Client: The target is a phosphopantetheine-containing protein from Bacillaceae.

Target sequence: MRKKINRSENVKNIETLNTDEQIRNTLLEILTNYINEDGEFIAEFIDSLDFIEVILSIESEFDVEFDDEMLTFESLADLDYLIGYIREKVSV

Starting minibinder: SVEEELIKLIEKIAELLEEVAEGKVKTEEEKVEYIRALIRLLRELEEFMEENGISEEHPHVVRLKAILKKTKDELKQ

Structure prediction before any mutation:
């Protein structure tokens, strides 16, 4: 099941969740079975459907779309990089 | 019609999922293409549902979610 913010009207308030710490906390929830609190992977992204669900959950939580070239497992391998990427996508 | 467009989108997604479940996606290059195709179709479905007020409880959407879960479980075997 994809995790998402259950408030369509509150999408307009997503900007209050755009600090790096808030982004990190949301990502840790989405990736809870795959990474530890340090952002290091503790389980493999073995199947592509788990990866797709994670990508879509992130896109839904932050109301962004990953660029095509970022749709790789490597994009999720460095939490700090991912946080910066999401921050830029929501800052426009 | 809206119903015809919904079914068409869901059938495209289901076809890709069947190809994965049948083991037809073998190379890493094919996996990358499959991932991108599924993500784009699933984004398209989500937008279509939002624009047309289609519920997540719609019978075809519920069935697609069941197919997604089943395919995911099969891949973990």
């Amino acid at each position: 099941m994809r995790k998402k913010i259950n408030r369509s009207e509150n999408v307009k308030n997503i900007e209050t969740l755009n600090t790096d710490e808030q982004i990190r906390n949301t990502l840790l929830e989405i990736l809870t079975n795959y990474i530890n609190e340090d952002g290091e992977f503790i389980a493999e992204f073995i199947d592509s459907l788990d990866f797709i669900e994670v990508i879509l959950s992130i896109e839904s939580e932050f109301d962004v779309e990953f660029d095509d070239e970022m749709l790789t497992f490597e994009s999720l391998a460095d939490l700090d990089y991912l946080i910066g990427y999401i921050r830029e996508k929501v800052s426009v | 019609s809206v119903e015809e467009e919904l079914i068409k989108l869901i059938e495209k997604i289901a076809e890709l999922l069947e190809e994965v479940a049948e083991g037809k996606v073998k190379t890493e290059e094919e996996k990358v293409e499959y991932i991108r195709a599924l993500i784009r179709l699933l984004r398209e479905l989500e937008e279509f549902m939002e624009e047309n007020g289609i519920s997540e409880e719609h019978p075809h959407v519920v069935r697609l979610k069941a197919i997604l879960k089943k395919t995911k479980d099969e891949l973990k075997q």

Consultant: All structures and binding effects discussed here are computed predictions rather than experimental measurements.

Client: What happens with binder mutations Ile35 to Thr, Arg36 to Ala, Arg43 to Val and Leu68 to Val?

Consultant: The variant ranks far lower than the starting design, which remains our reference, the best so far. Originally, binder Ile35 rests against target Ser48, Phe51 and Ile52, while binder Arg43 forms salt bridges with target Glu59 and Glu65 and hydrogen-bonds to the backbone of target Phe66. The variant cannot be placed reliably. Losing those contacts may matter, but no mutation is tested alone.

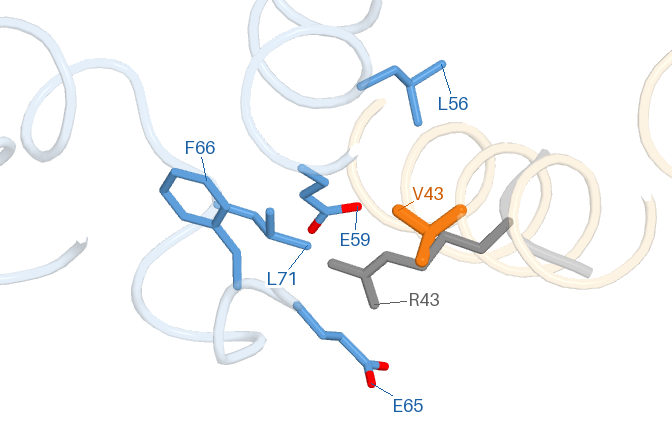
Arg43 to Val near target Glu59, Glu65 and Phe66, with the old side chain gray, the new one orange and target residues blue. Only one of the repeated predictions is pictured each time, with dashes for its possible hydrogen bonds; the description keeps to bonds found in a majority of the models.

Client: And Leu17 to Phe with Lys72 to Asp?

Consultant: That pair ranks lower. In the reference, both binder residues touch target Leu49, and the lysine pairs with target Asp50. The variant's binding position is uncertain, but aspartate could repel that acid, or phenylalanine could crowd the target leucine.

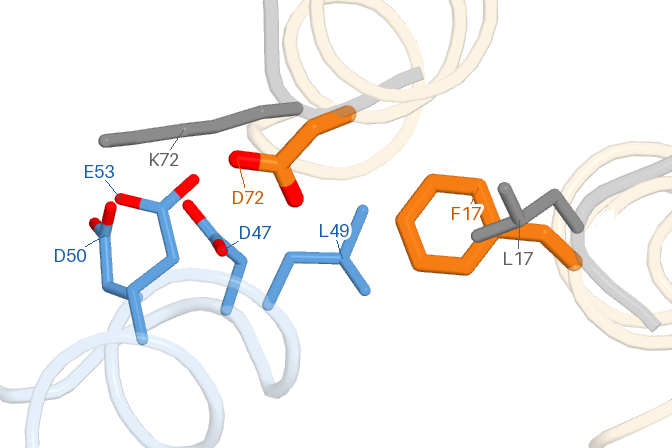
Lys72 to Asp and Leu17 to Phe, overlaid on the reference pose near target Leu49 and Asp50.

Client: What about Val20 to Arg, Tyr34 to Phe, Arg36 to Ile and His58 to Leu?

Consultant: This variant ranks higher and becomes the reference. Binder residue 34 shifts from target Ser48 to Leu49, a sensible partner for a ring without its hydroxyl. Binder residue 36 keeps contact with target Asp68 but loses target Leu71. Binder positions 20 and 58 make no persistent target contact before or after. Credit belongs to the set as a whole.

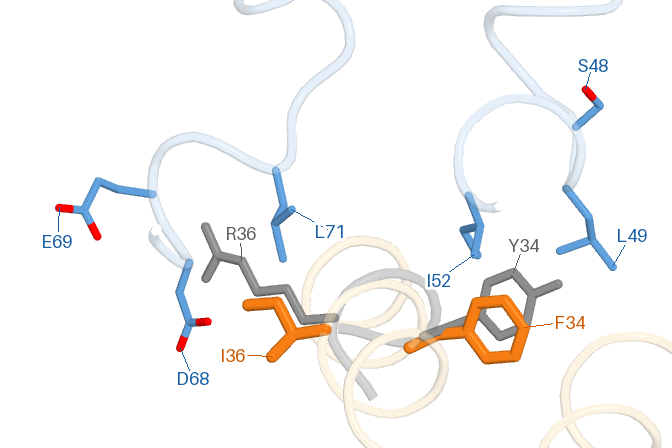
Arg36 to Ile and Tyr34 to Phe near target Ser48, Leu49, Asp68 and Leu71.

Client: How does Lys65 to Leu fare?

Consultant: It ranks far lower. The lysine, on the binder's third helix, has no lasting target contact, yet the variant has no dependable placement. The contacts do not explain this.

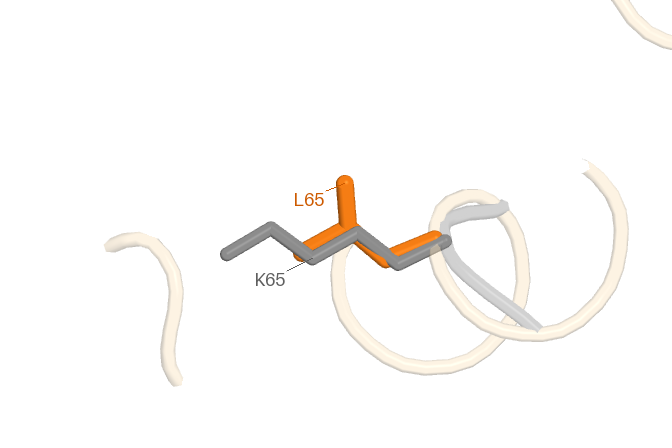
Lys65 to Leu, overlaid on the reference pose, with no target residue close enough to draw.

Client: And Glu50 to Asp?

Consultant: The ranking is essentially unchanged, so the reference stays. Neither acid engages the target steadily from this spot on the binder's second helix, and the charge is preserved.

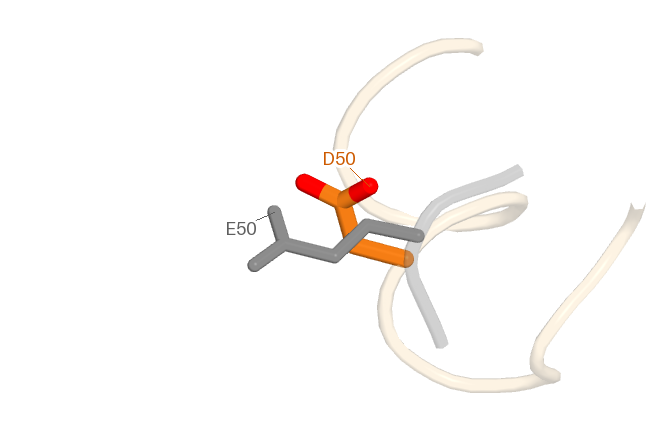
Glu50 to Asp, with no target residue close enough to draw.

Client: What do Lys31 to Leu and Leu68 to Tyr do?

Consultant: Together they rank higher, and both are carried forward. Binder Leu68 only grazes target Leu49, whereas tyrosine lies against target Leu49 and Glu53 and hydrogen-bonds to that leucine's backbone. Binder Leu31 newly brushes target Ser48, and binder Arg20 gains a hydrogen bond to the same serine. Tyrosine's ring and hydroxyl seem suited to this partly oily, partly polar patch, though its effect is not isolated.

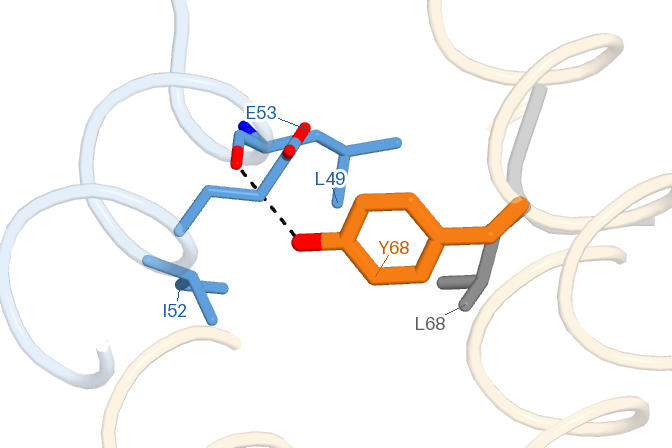
Leu68 to Tyr near target Leu49, Ile52 and Glu53.

Client: What about Leu38 to Ala?

Consultant: Alanine ranks higher and joins the reference. The leucine, on the binder's second helix, presses against target Ile52, which alanine hardly reaches. However, binder Phe34 now meets that isoleucine too. The smaller side chain may give the neighbouring ring room to settle.

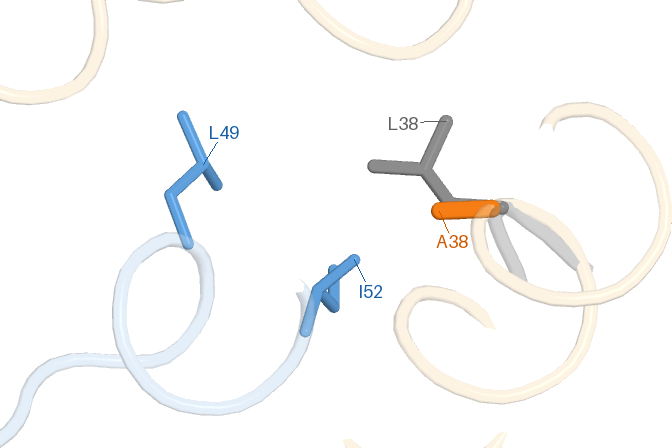
Leu38 to Ala near target Leu49 and Ile52.

Client: And Glu18 to Ile, Arg20 to Val, Ile35 to Thr and Leu58 to Asp?

Consultant: This combination ranks far lower. Binder residue 20 loses its hydrogen bond to target Ser48. Binder Thr35 keeps target Phe51 but gives up target Ser48 and Ile52, plausibly because it is smaller and more polar than isoleucine. Binder positions 18 and 58 still lack steady target contacts. The losses may together outweigh a new hydrogen bond from binder Tyr68 to target Glu53.

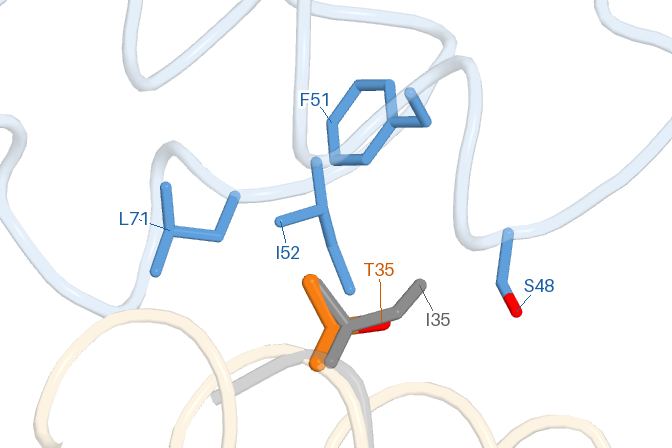
Ile35 to Thr near target Ser48, Phe51 and Ile52.

Client: How about Phe34 to Met, Ile36 to Leu, Arg40 to His and Arg43 to Asp?

Consultant: These rank far lower, with no trustworthy bound arrangement. In the reference, binder Arg40 forms a salt bridge with target Asp68, which a shorter, mostly neutral histidine would struggle to keep. Aspartate at binder position 43 would face target Glu59 and Glu65. Charge mismatch is a likely contributor, although the other mutations may also hurt.

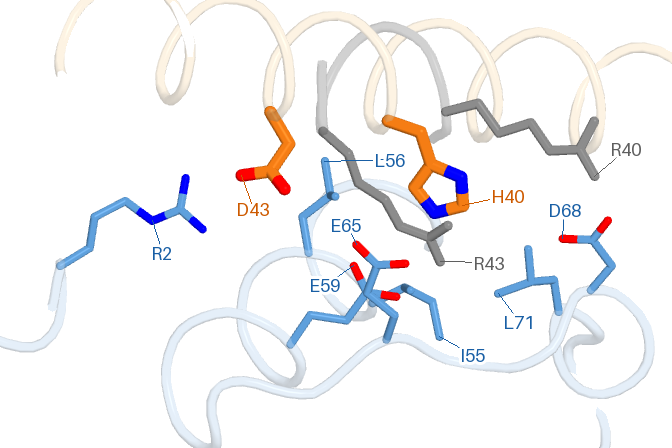
Arg43 to Asp and Arg40 to His, overlaid on the reference pose near target Glu59, Glu65 and Asp68.

Client: What of Leu17 to Phe, Arg43 to Ile, Glu46 to Tyr and Glu50 to Arg?

Consultant: The variant ranks far lower, and its contacts cannot be assigned. In the reference, both binder glutamates lightly touch target Arg2, and binder Leu17 meets target Leu49. Isoleucine cannot reproduce the salt bridges of binder Arg43, one possible cause among several.

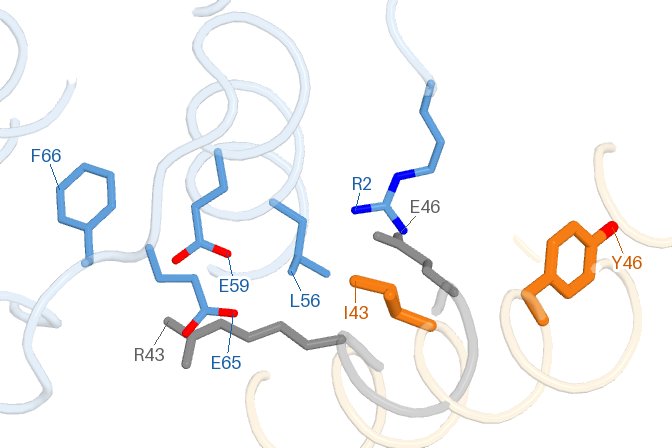
Arg43 to Ile and Glu46 to Tyr, overlaid on the reference pose near target Arg2, Leu56, Glu59 and Glu65.

Client: What does Lys65 to Leu do in the current reference?

Consultant: Here too it ranks far lower. Neither side chain holds a target contact, so the interface offers no explanation. The lysine might support the binder's own fold or its overall charge against this acidic target.

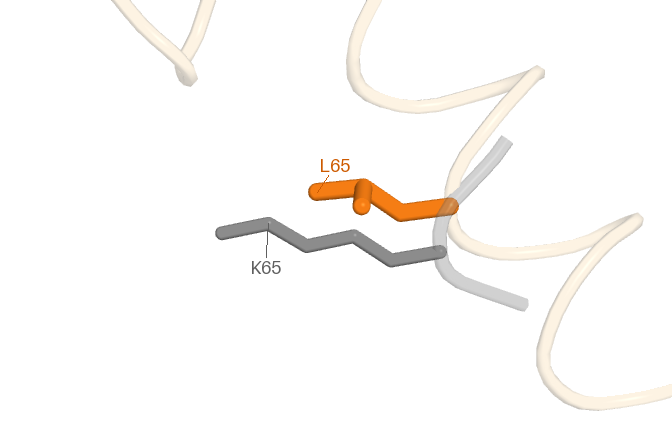
Lys65 to Leu, with no target residue close enough to draw.

Client: And Arg43 to Asn alone?

Consultant: That single mutation ranks far lower and leaves the binder without a reliable placement. This isolates the arginine's importance. Asparagine can form hydrogen bonds, but presumably lacks the reach and positive charge needed for target Glu59 and Glu65.

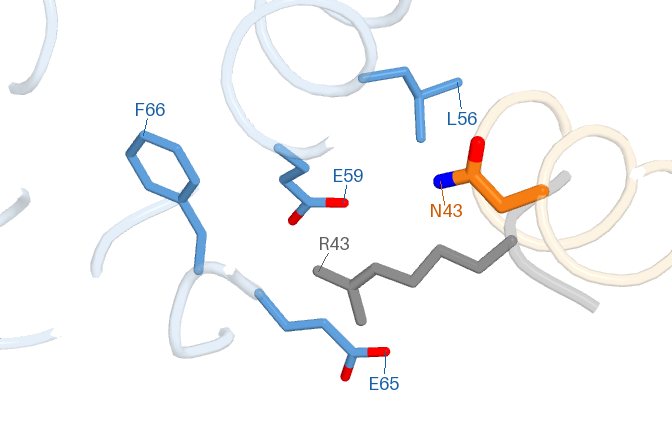
Arg43 to Asn, overlaid on the reference pose near target Glu59, Glu65 and Phe66.

Client: What if Lys65 to Leu comes with Leu75 to Ile?

Consultant: The pair ranks lower. Binder position 65 still has no regular target partner. Binder Leu75 only skims target Asp47, Ser48 and Leu49, while isoleucine sits more firmly against target Asp47 and Leu49. The drop is smaller than with Lys65 to Leu alone, suggesting that this packing partly compensates.

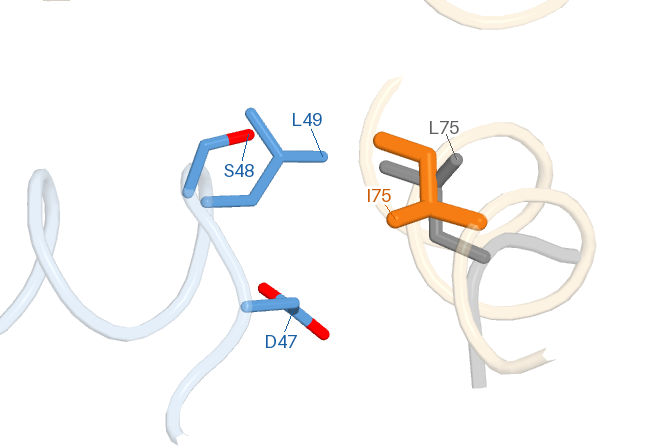
Leu75 to Ile near target Asp47, Ser48 and Leu49.

Client: How does Val62 to Ala compare?

Consultant: It ranks about level and is not kept. Neither residue consistently reaches the target from the binder's third helix, which may be why trimming it is tolerated.

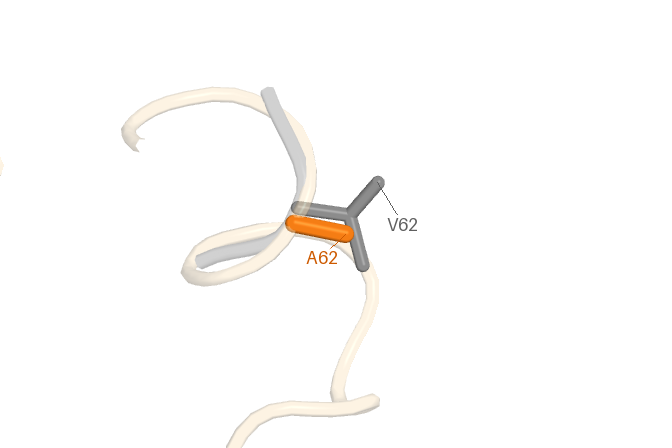
Val62 to Ala, with no target residue close enough to draw.

Client: And Phe34 to Val, Ile35 to Trp, Arg43 to Tyr and Leu75 to Lys?

Consultant: This set ranks far lower, with no clear binding position. Valine could lose the reference ring's contacts with target Leu49 and Ile52, and tryptophan could crowd target Phe51. Losing binder Arg43 might suffice by itself, so the other mutations cannot be judged.

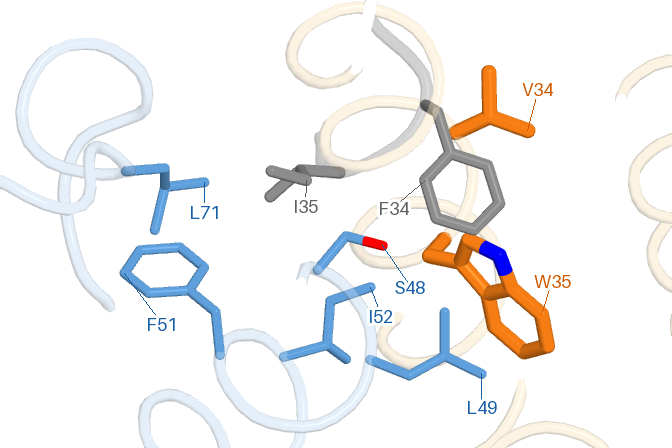
Ile35 to Trp and Phe34 to Val, overlaid on the reference pose near target Leu49, Phe51 and Ile52.

Client: What about Lys76 to Arg?

Consultant: It ranks much the same, so lysine stays. Binder Lys76 forms a salt bridge with target Asp50, and arginine also reaches target Asp47. An added charge pair near the helix end may bring little because water competes for it.

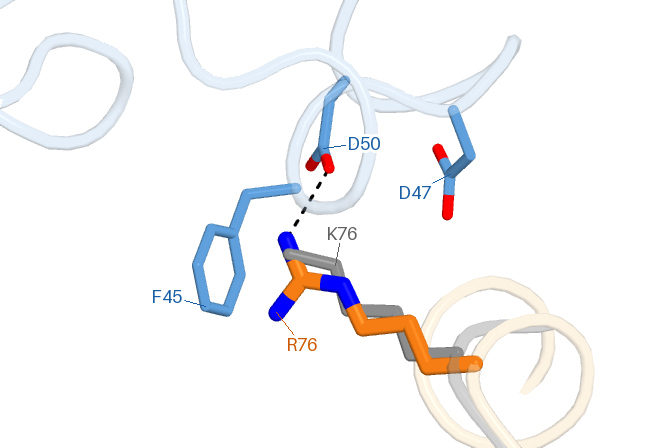
Lys76 to Arg near target Phe45, Asp47 and Asp50.

Client: Which design is best overall?

Consultant: The one carrying Val20 to Arg, Lys31 to Leu, Tyr34 to Phe, Arg36 to Ile, Leu38 to Ala, His58 to Leu and Leu68 to Tyr. It ranks far higher than the start, and its interface is predicted with confidence.

Its sequence: SVEEELIKLIEKIAELLEERAEGKVKTEEELVEFIIAAIRLLRELEEFMEENGISEELPHVVRLKAIYKKTKDELKQ

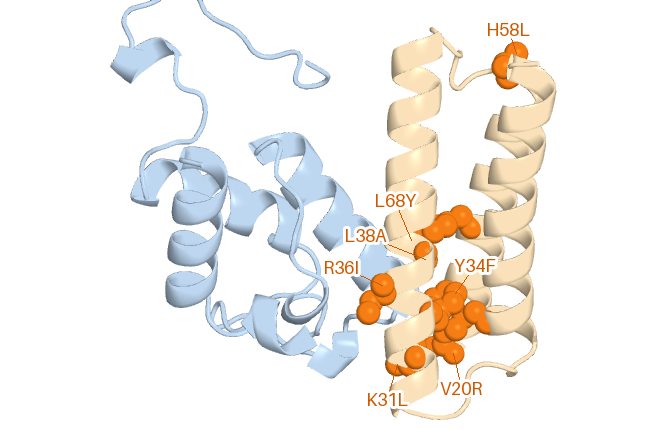
The whole final complex, with the target pale blue, the binder pale orange and side chains that differ from the start as orange spheres.

Client: So what does this target want from a binder?

Consultant: The predictions favor hydrophobic cover over target Leu49, Phe51, Ile52, Ile55, Leu56 and Leu71, supplied by binder Leu17, Phe34, Ile35, Ile39 and Leu42, with a small alanine at binder position 38. Beside that patch, binder Tyr68 and Thr71 add packing on target Leu49, and binder Tyr68 and Arg20 provide hydrogen bonds.

They also favor long, positive side chains facing the target's acids. Binder Arg43, opposite target Glu59 and Glu65, has the clearest support. Binder Arg40 meets target Asp68, binder Lys72 meets target Asp50 and Glu53, and binder Lys76 also meets target Asp50.

For predicted binding, avoid replacing binder Arg43 or putting leucine in place of binder Lys65. Acids at binder positions 43 or 72, threonine at 35 and phenylalanine at 17 also look unfavorable, though that evidence comes only from combined mutations.